# Mutating a nanobody against ribosomal protein uL24

A threonine on a β-strand marks the binding site on uL24, a large ribosomal subunit protein from Dehalococcoides mccartyi. It offers a hydroxyl for hydrogen bonding and a methyl group for packing, with two leucines close by.

The target sequence is: MRLKKNDNVLVIAGKDKGKTGKVRYAYPRTDRVLVEGVNMIKRHSRAKGQAKQAGIIEREAPLHVSNLMLLCSKCNKPARIGSRELADGKSVRYCKSCNEVID

The binder, a nanobody (VHH), starts as: QVQLQESGGGLVQAGGSLRLSCTTSGRTLFTAAVSWFRQAPGEEREFVGAIHVYFGTTYYADSVKGRFTISRDNAKNTFYLQMNSLKTEDTAVYYCAARDGNYDRKGGDYDYWGQGTQVTVSS

Predicted starting complex, target first:
Amino acid sequence: MRLKKNDNVLVIAGKDKGKTGKVRYAYPRTDRVLVEGVNMIKRHSRAKGQAKQAGIIEREAPLHVSNLMLLCSKCNKPARIGSRELADGKSVRYCKSCNEVID
Amino acid sequence: QVQLQESGGGLVQAGGSLRLSCTTSGRTLFTAAVSWFRQAPGEEREFVGAIHVYFGTTYYADSVKGRFTISRDNAKNTFYLQMNSLKTEDTAVYYCAARDGNYDRKGGDYDYWGQGTQVTVSS
């Protein structure tokens, strides 16, 4: 998985197609991310199972990265992400559209 | 912040045409849509149409459908409103606005506005 926290993404498929948002959290093992304002679900708060307050909360649910493309801040386009190694052996990500490093 | 500047307004005879421009700068990468609104004196602001920045899909109010066309110049950060078959009721200040796809779920939507350009349609 090449998306990271704080990347900006465009939703390209599913119920939220066309929305944009910032990645809040990444789950590399399942190839899912939380994106601000995207894939919102409602659930009833029931932590103690007793007195209800304003008990409905909204939160982002994990979204599979296949529904997303990076929005490159350098070229302002949805783009695929590549990887390359620097001279010191560190890996960096780059935008496949403009070839700029995005880390 | 997104910054917006309209241009191209003016006086035109009914039945005529006019093209408005909206130039965007700043954080336009994260704006999912650019919209056009208009406001006549003493009236509420009225949605005219919108374009999705990344998909190019357009939407129009019924009052302008078939007469107005929204487009984008990909080589420039510029969006256009082509207004054809103008009527006197199209007289208004026209605004472009950016709608942020990153809604603040508790504080509402981001809407960035230009200062407006006057369109006057004479009979």

All structures and outcomes here are computed rather than measured, reflecting how a structure prediction rates each variant's interface. Residues are numbered sequentially along each chain, not by an antibody scheme.

Initially, the binder's Phe30, in the CDR1 loop, rests against target Asn8 and Leu71, and its backbone hydrogen-bonds to that threonine, Thr20. In CDR2, His52 bonds to the backbone of target Gly18, while Tyr54 and Phe55 both lean on target Leu10. Each variant is made from, and compared with, the best design so far, called the parent sequence.

1. With L29P/Y54V, the modelled interface deteriorates sharply. In the parent sequence, Tyr54 covers target Leu10, Thr20, Leu71 and Pro78, while Leu29 in CDR1 only grazes target Asn76. The variant has no reliable predicted pose. Valine is probably too short to span the tyrosine's patch, and proline may distort CDR1, but the two effects cannot be separated.

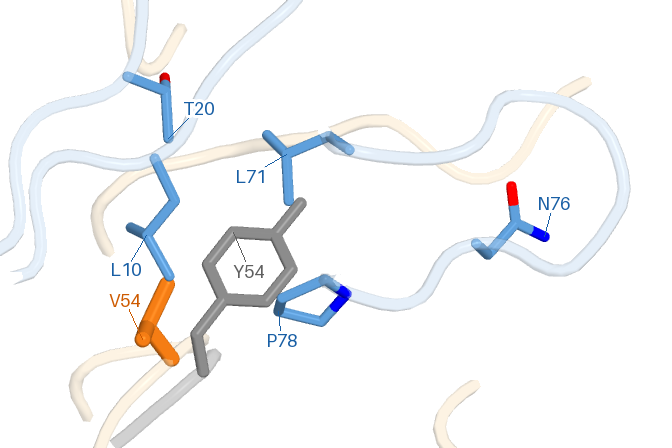
Y54V overlaid on the parent pose near target Leu10, Thr20, Leu71 and Pro78, with the old side chain gray, the new one orange and target residues blue. The close-ups each come from a single predicted structure, whose polar contacts are dashed; the text follows the consensus of the predictions, so the two can differ.

2. H52P/R105Q underperforms badly in silico, and the binder cannot be placed with confidence. Arg105 in CDR3 has no stable contact to lose, whereas His52 both touches target Gly18 and bonds to its backbone. Proline has no side-chain hydrogen-bonding group and constrains the loop, making it the likelier cause.

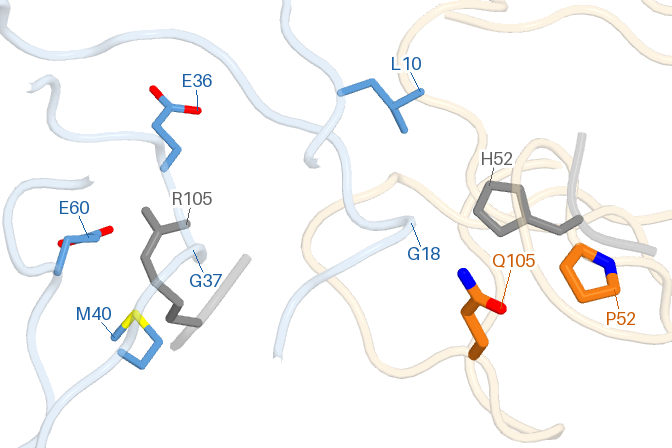
H52P/R105Q, with target residues including Leu10, Gly18, Glu36 and Glu60.

3. D100N/Y103F, both in CDR3, greatly improves the modelled interface and becomes the parent sequence. Asp100 makes no lasting contact, but Asn100 lies against target Lys19 and Thr20 and hydrogen-bonds to the threonine's backbone and side chain. The binder shifts, with Leu29 taking over Phe30's contact with target Asn8 and its backbone bond to Thr20. Neither ring at position 103 engages the target, so the gain plausibly comes from the amide, which can donate hydrogen bonds as a carboxylate cannot.

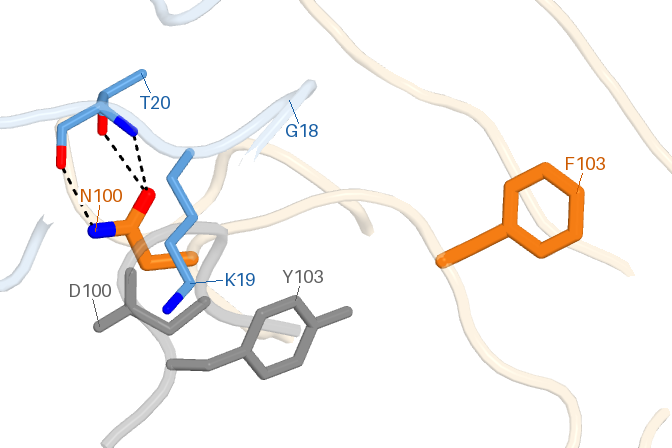
D100N/Y103F near target Gly18, Lys19 and Thr20, with the earlier binder overlaid on the new pose.

4. L29H/Y54M heavily underperforms the new parent sequence in silico, leaving no trustworthy pose. Leu29 now sits against target Asn8, Thr20 and Gly21, where a more polar histidine may fit poorly. Methionine keeps position 54 hydrophobic but lacks the flat ring that spreads across the target's leucines.

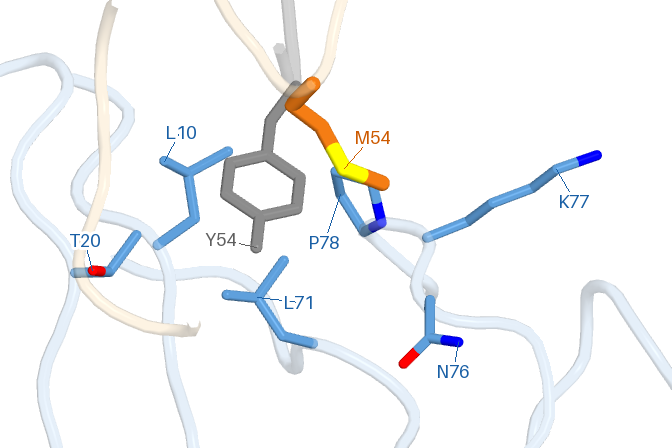
Y54M overlaid on the parent pose beside target Leu10, Thr20, Leu71 and Pro78.

5. Under H52N/N100D, the modelled interface deteriorates steeply. The variant's placement is uncertain, but both mutations alter residues that bond to the target's backbone. Asparagine at binder position 52 may not reach target Gly18 as histidine does, and aspartate at 100 gives up the amide facing Thr20.

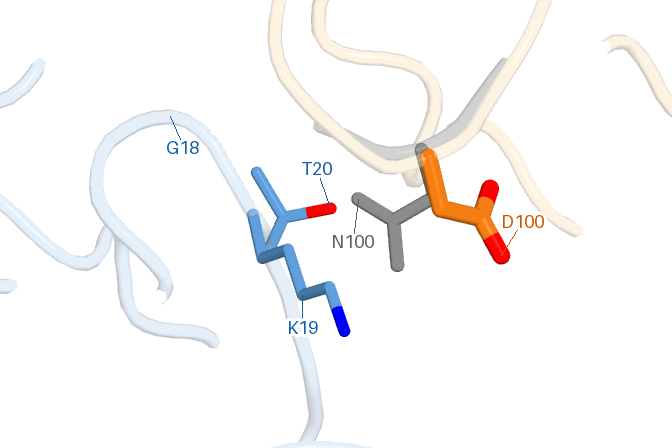
N100D superimposed on the parent pose next to target Gly18, Lys19 and Thr20.

6. T31I/N100D underperforms by a wide margin in silico. Position 31 in CDR1 has no steady contact before or after. Asp100 loses the asparagine's hold on target Lys19 and Thr20, and the binder moves, with Leu29 leaving Thr20 and Gly21 for target Leu71, Ser73 and Asn76. This supports the view that Asn100 explains the earlier gain.

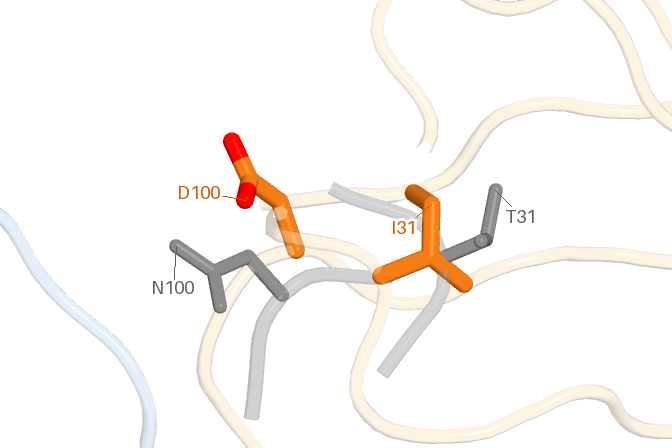
T31I/N100D, with the earlier binder overlaid on the new pose and no target residue near enough to draw.

7. The modelled interface deteriorates greatly with L29I/F55W. Ile29 touches target Asn8 and Leu71 but loses Thr20 and Gly21, along with the backbone hydrogen bond. Trp55 keeps the phenylalanine's contacts with target Leu10, Lys17 and Gly18, yet misses Ile12. Both mutations preserve hydrophobic character, which suggests that shape matters at one or both positions.

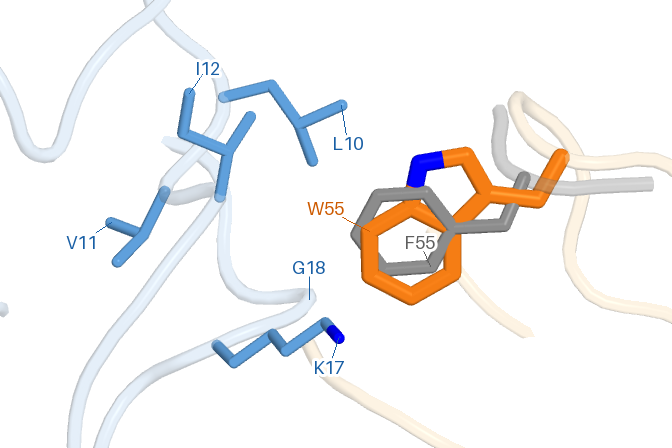
F55W among target Leu10, Val11, Ile12, Lys17 and Gly18.

8. N100D/R105K strongly underperforms in silico. Lys105, like the arginine, forms no stable contact. Asp100 again disengages from target Lys19 and Thr20, and the binder's Leu29 slides toward target Leu71, Ser73 and Asn76. The same rearrangement occurs in variant 6 with a different companion mutation, pointing to the aspartate as its cause.

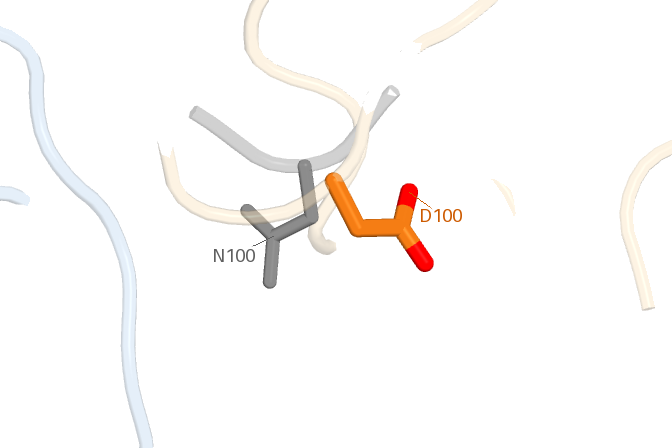
N100D, with the earlier binder superimposed on the new pose and no target residue within drawing range.

9. R27V/F55Y makes the modelled interface deteriorate severely, and no dependable pose emerges. In the parent sequence, Arg27 in CDR1 brushes target Glu36, so valine may remove a weak charge attraction. Tyrosine adds a hydroxyl to a ring lying against target Leu10 and Ile12, where burying a polar group could be costly.

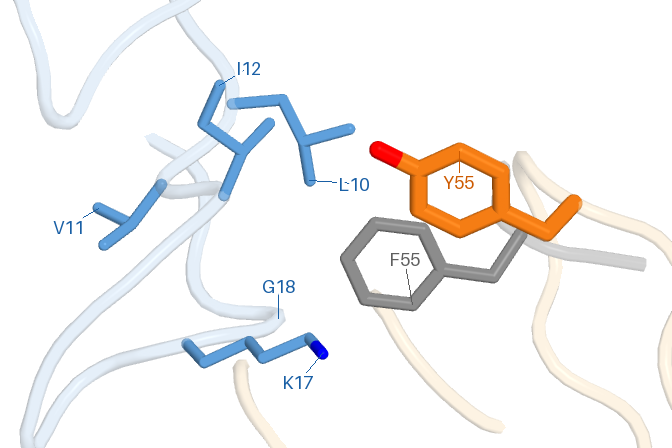
F55Y overlaid on the parent pose near target Leu10, Ile12, Lys17 and Gly18.

10. In silico, T57S/N100D underperforms by a long way. The binder has no convincing placement, so its new contacts are unknown. Thr57 in CDR2 has no regular partner on the target, which leaves the loss of Asn100's bonds to target Thr20 as the simpler explanation.

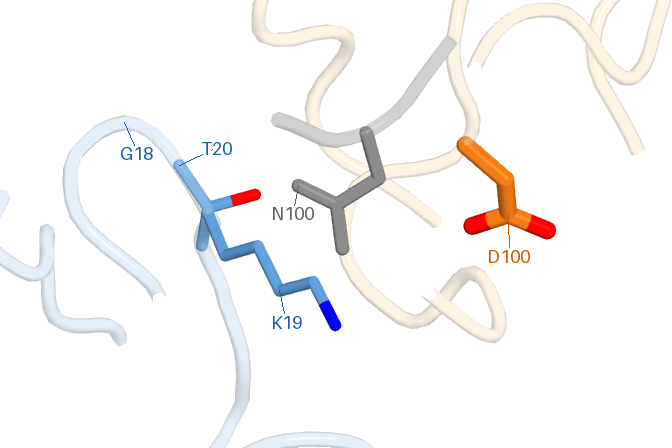
N100D placed on the parent pose beside target Gly18, Lys19 and Thr20.

11. With L29K/Y54L, the modelled interface deteriorates drastically and the pose becomes uncertain. Lysine brings a charge to the spot where Leu29 meets target Asn8, Thr20 and Gly21. Leucine at binder position 54 suits a nonpolar patch chemically, but may be unable to bridge target Leu10 and Pro78 as tyrosine does.

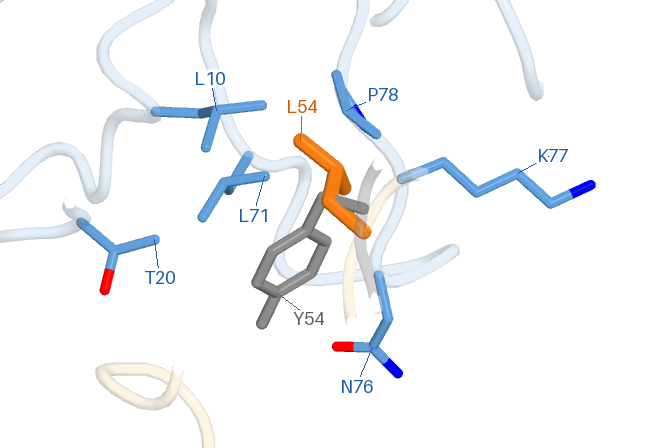
Y54L overlaid on the parent pose by target Leu10, Thr20, Leu71 and Pro78.

12. N100D/G101A underperforms severely in silico, without a reliable pose. Gly101 in CDR3 only skims target Gly18 and Lys19 in the parent sequence, and alanine adds a methyl group there. Every earlier return to Asp100 fares similarly, so this variant says little about the alanine.

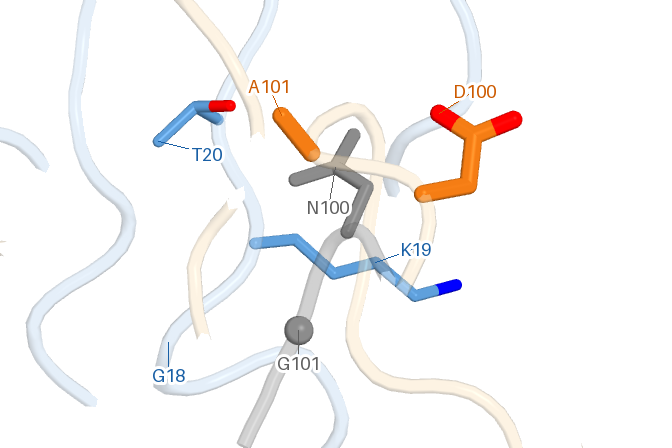
N100D/G101A superimposed on the parent pose near target Gly18, Lys19 and Thr20.

13. For L29Q/N100Q, the modelled interface deteriorates sharply. Gln100 still bonds to the backbone of target Thr20, but loses the bond to its side chain and the contact with Lys19. Gln29 retains only target Asn8, while the binder's Phe30 resumes its backbone bond to Thr20 and Phe55 leaves target Ile12. Glutamine may be one methylene too long at position 100, although the CDR1 mutation could contribute as much.

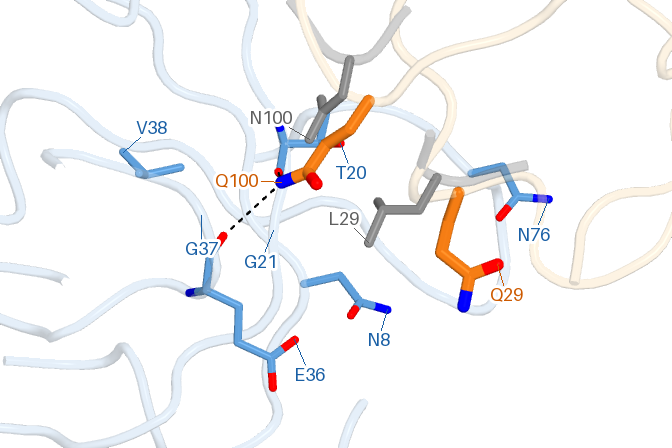
L29Q/N100Q, with target residues including Asn8, Thr20 and Gly21.

14. Y54T/F55M greatly underperforms in silico and cannot be docked with confidence. Both CDR2 rings disappear at once from the surface around target Leu10. A small threonine and a flexible methionine probably cannot reproduce their broad coverage, which stretches from target Ile12 and Lys17 to Leu71 and Pro78.

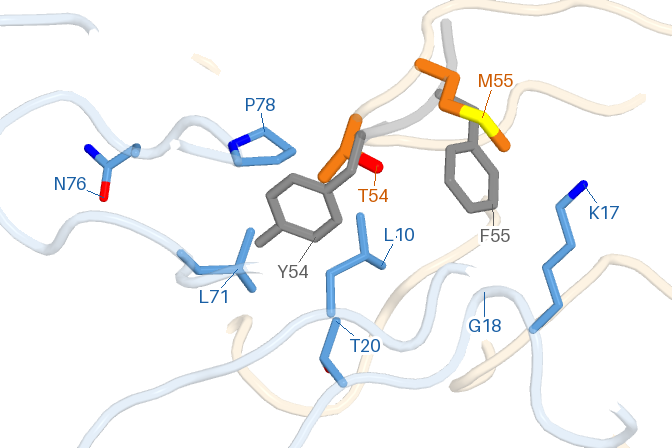
Y54T/F55M overlaid on the parent pose near target Leu10, Lys17, Gly18, Leu71 and Pro78.

15. With G101A/K106R, the modelled interface deteriorates, though less than in the other setbacks. Ala101 settles against target Lys19, while position 106 in CDR3 makes no steady contact in either form. The backbone bond to target Thr20 passes from the binder's Leu29 to Phe30, and Leu29 also leaves target Gly21. These mixed gains and losses do not clearly explain the decline.

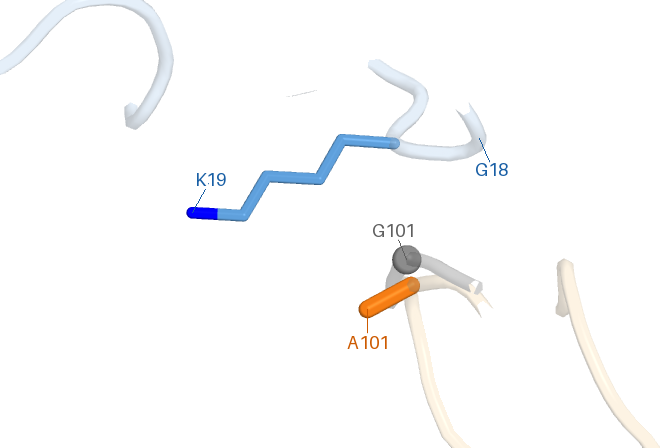
G101A beside target Gly18 and Lys19.

16. A32F/N100H underperforms heavily in silico, with no credible pose. Ala32 in CDR1 lies just within reach of target Gly18 and Thr20, so a phenyl ring there may crowd the strand. Histidine at binder position 100 can form hydrogen bonds, but its bulkier ring may not match asparagine's geometry.

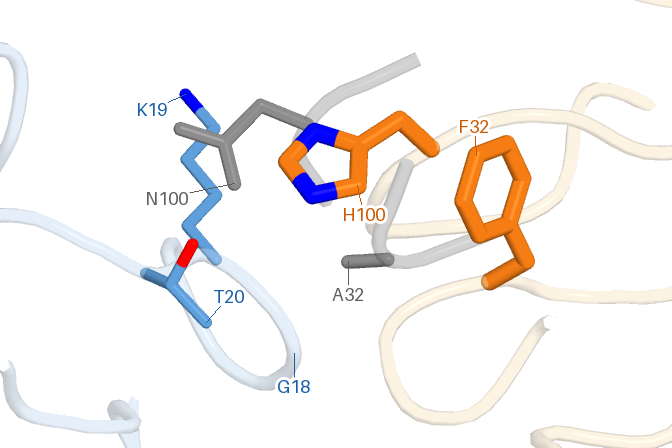
A32F/N100H near target Gly18, Lys19 and Thr20.

17. The modelled interface deteriorates steeply with Y54K/G101Y, and the binder's position is unresolved. Lysine replaces a ring with a charged chain over the nonpolar target residues Leu10, Leu71 and Pro78. Tyrosine at binder position 101 may also be too large for the space beside target Gly18 and Lys19.

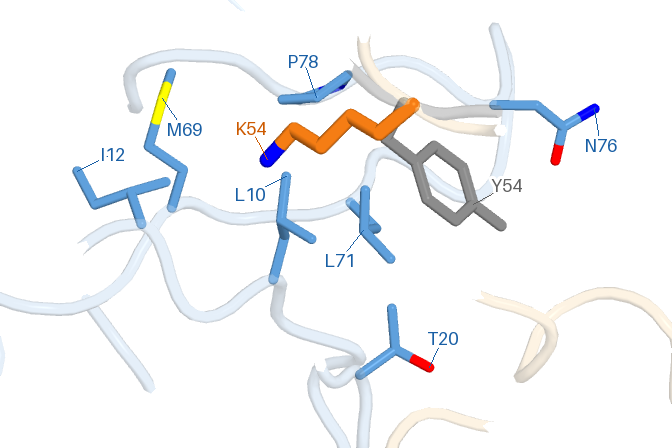
Y54K placed on the parent pose among target Leu10, Thr20, Leu71 and Pro78.

18. L29D/F55W underperforms by a large margin in silico and yields no dependable pose. Aspartate puts a carboxylate where the binder's leucine lies against the target strand, probably at a cost in lost hydration. Tryptophan again appears in a poor variant, but again alongside a mutation at position 29, so its own effect remains unknown.

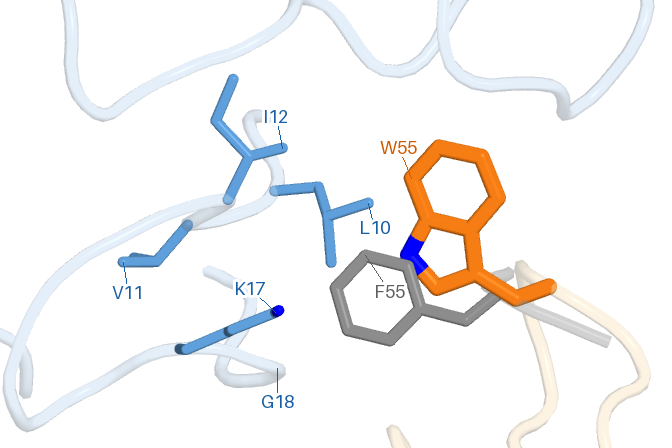
F55W overlaid on the parent pose next to target Leu10, Ile12, Lys17 and Gly18.

19. F30L/G101A outperforms the parent sequence in silico, and both mutations are kept. Where Phe30 has no steady contact, Leu30 fits against target Asn8, Thr20 and Gly21 and supplies the backbone bond to Thr20. The binder's Leu29 moves over to target Leu71, Cys72 and Ser73, and Ala101 meets target Lys19. Because that alanine contact also occurs in the weaker variant 15, having both leucines engaged is the likelier benefit, though neither mutation is tested alone.

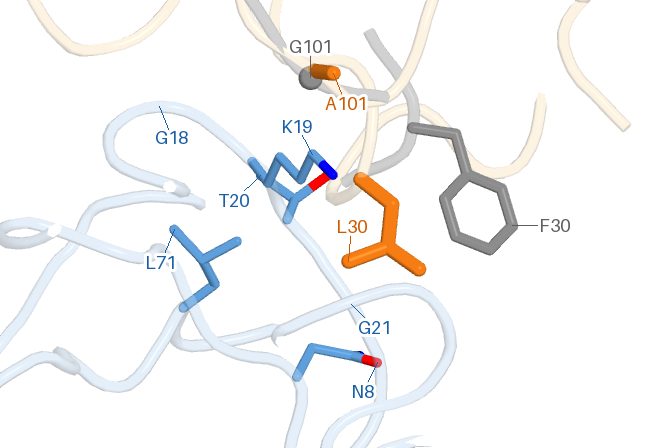
F30L/G101A near target Asn8, Lys19, Thr20 and Gly21, with the earlier binder overlaid on the new pose.

The best design overall is variant 19, which carries F30L/D100N/G101A/Y103F. It far outperforms the starting nanobody in silico, and its interface is predicted with confidence.

Its sequence is: QVQLQESGGGLVQAGGSLRLSCTTSGRTLLTAAVSWFRQAPGEEREFVGAIHVYFGTTYYADSVKGRFTISRDNAKNTFYLQMNSLKTEDTAVYYCAARNANFDRKGGDYDYWGQGTQVTVSS

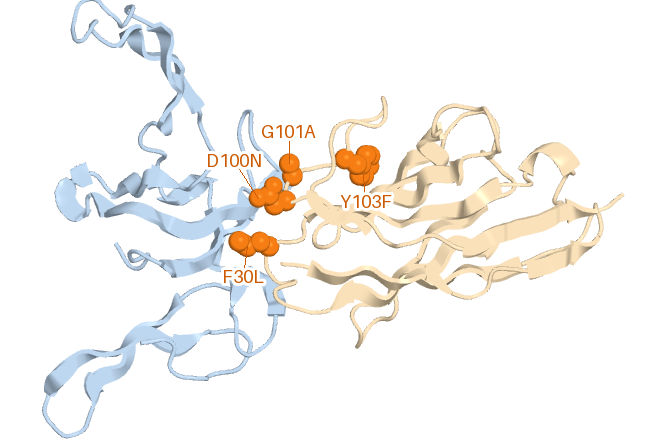
The whole final complex, with the target pale blue, the binder pale orange and the side chains that differ from the start as orange spheres.

The predictions favor a binder that holds target Thr20 from two loops. In CDR3, they prefer asparagine at position 100, whose bonds to Thr20 run through its own backbone in the final design, with a small neighbor such as Ala101 against target Lys19. In CDR1, they favor paired leucines: Leu30 on target Asn8, Thr20 and Gly21, and Leu29 reaching Leu71, Cys72, Ser73 and Asn76. In CDR2, they favor keeping His52 bonded to the backbone of target Gly18, and the rings of Tyr54 and Phe55 around target Leu10. Phe103 is carried along without an evident role in the contacts.

The clearest thing to avoid is aspartate at binder position 100, despite the target lysine nearby. Variants also fare poorly in silico when they put glutamine or histidine there, replace His52 or either CDR2 ring, exchange Leu29, or add aromatic bulk at positions 32 or 101. All these mutations come in pairs, so each individual preference is an inference.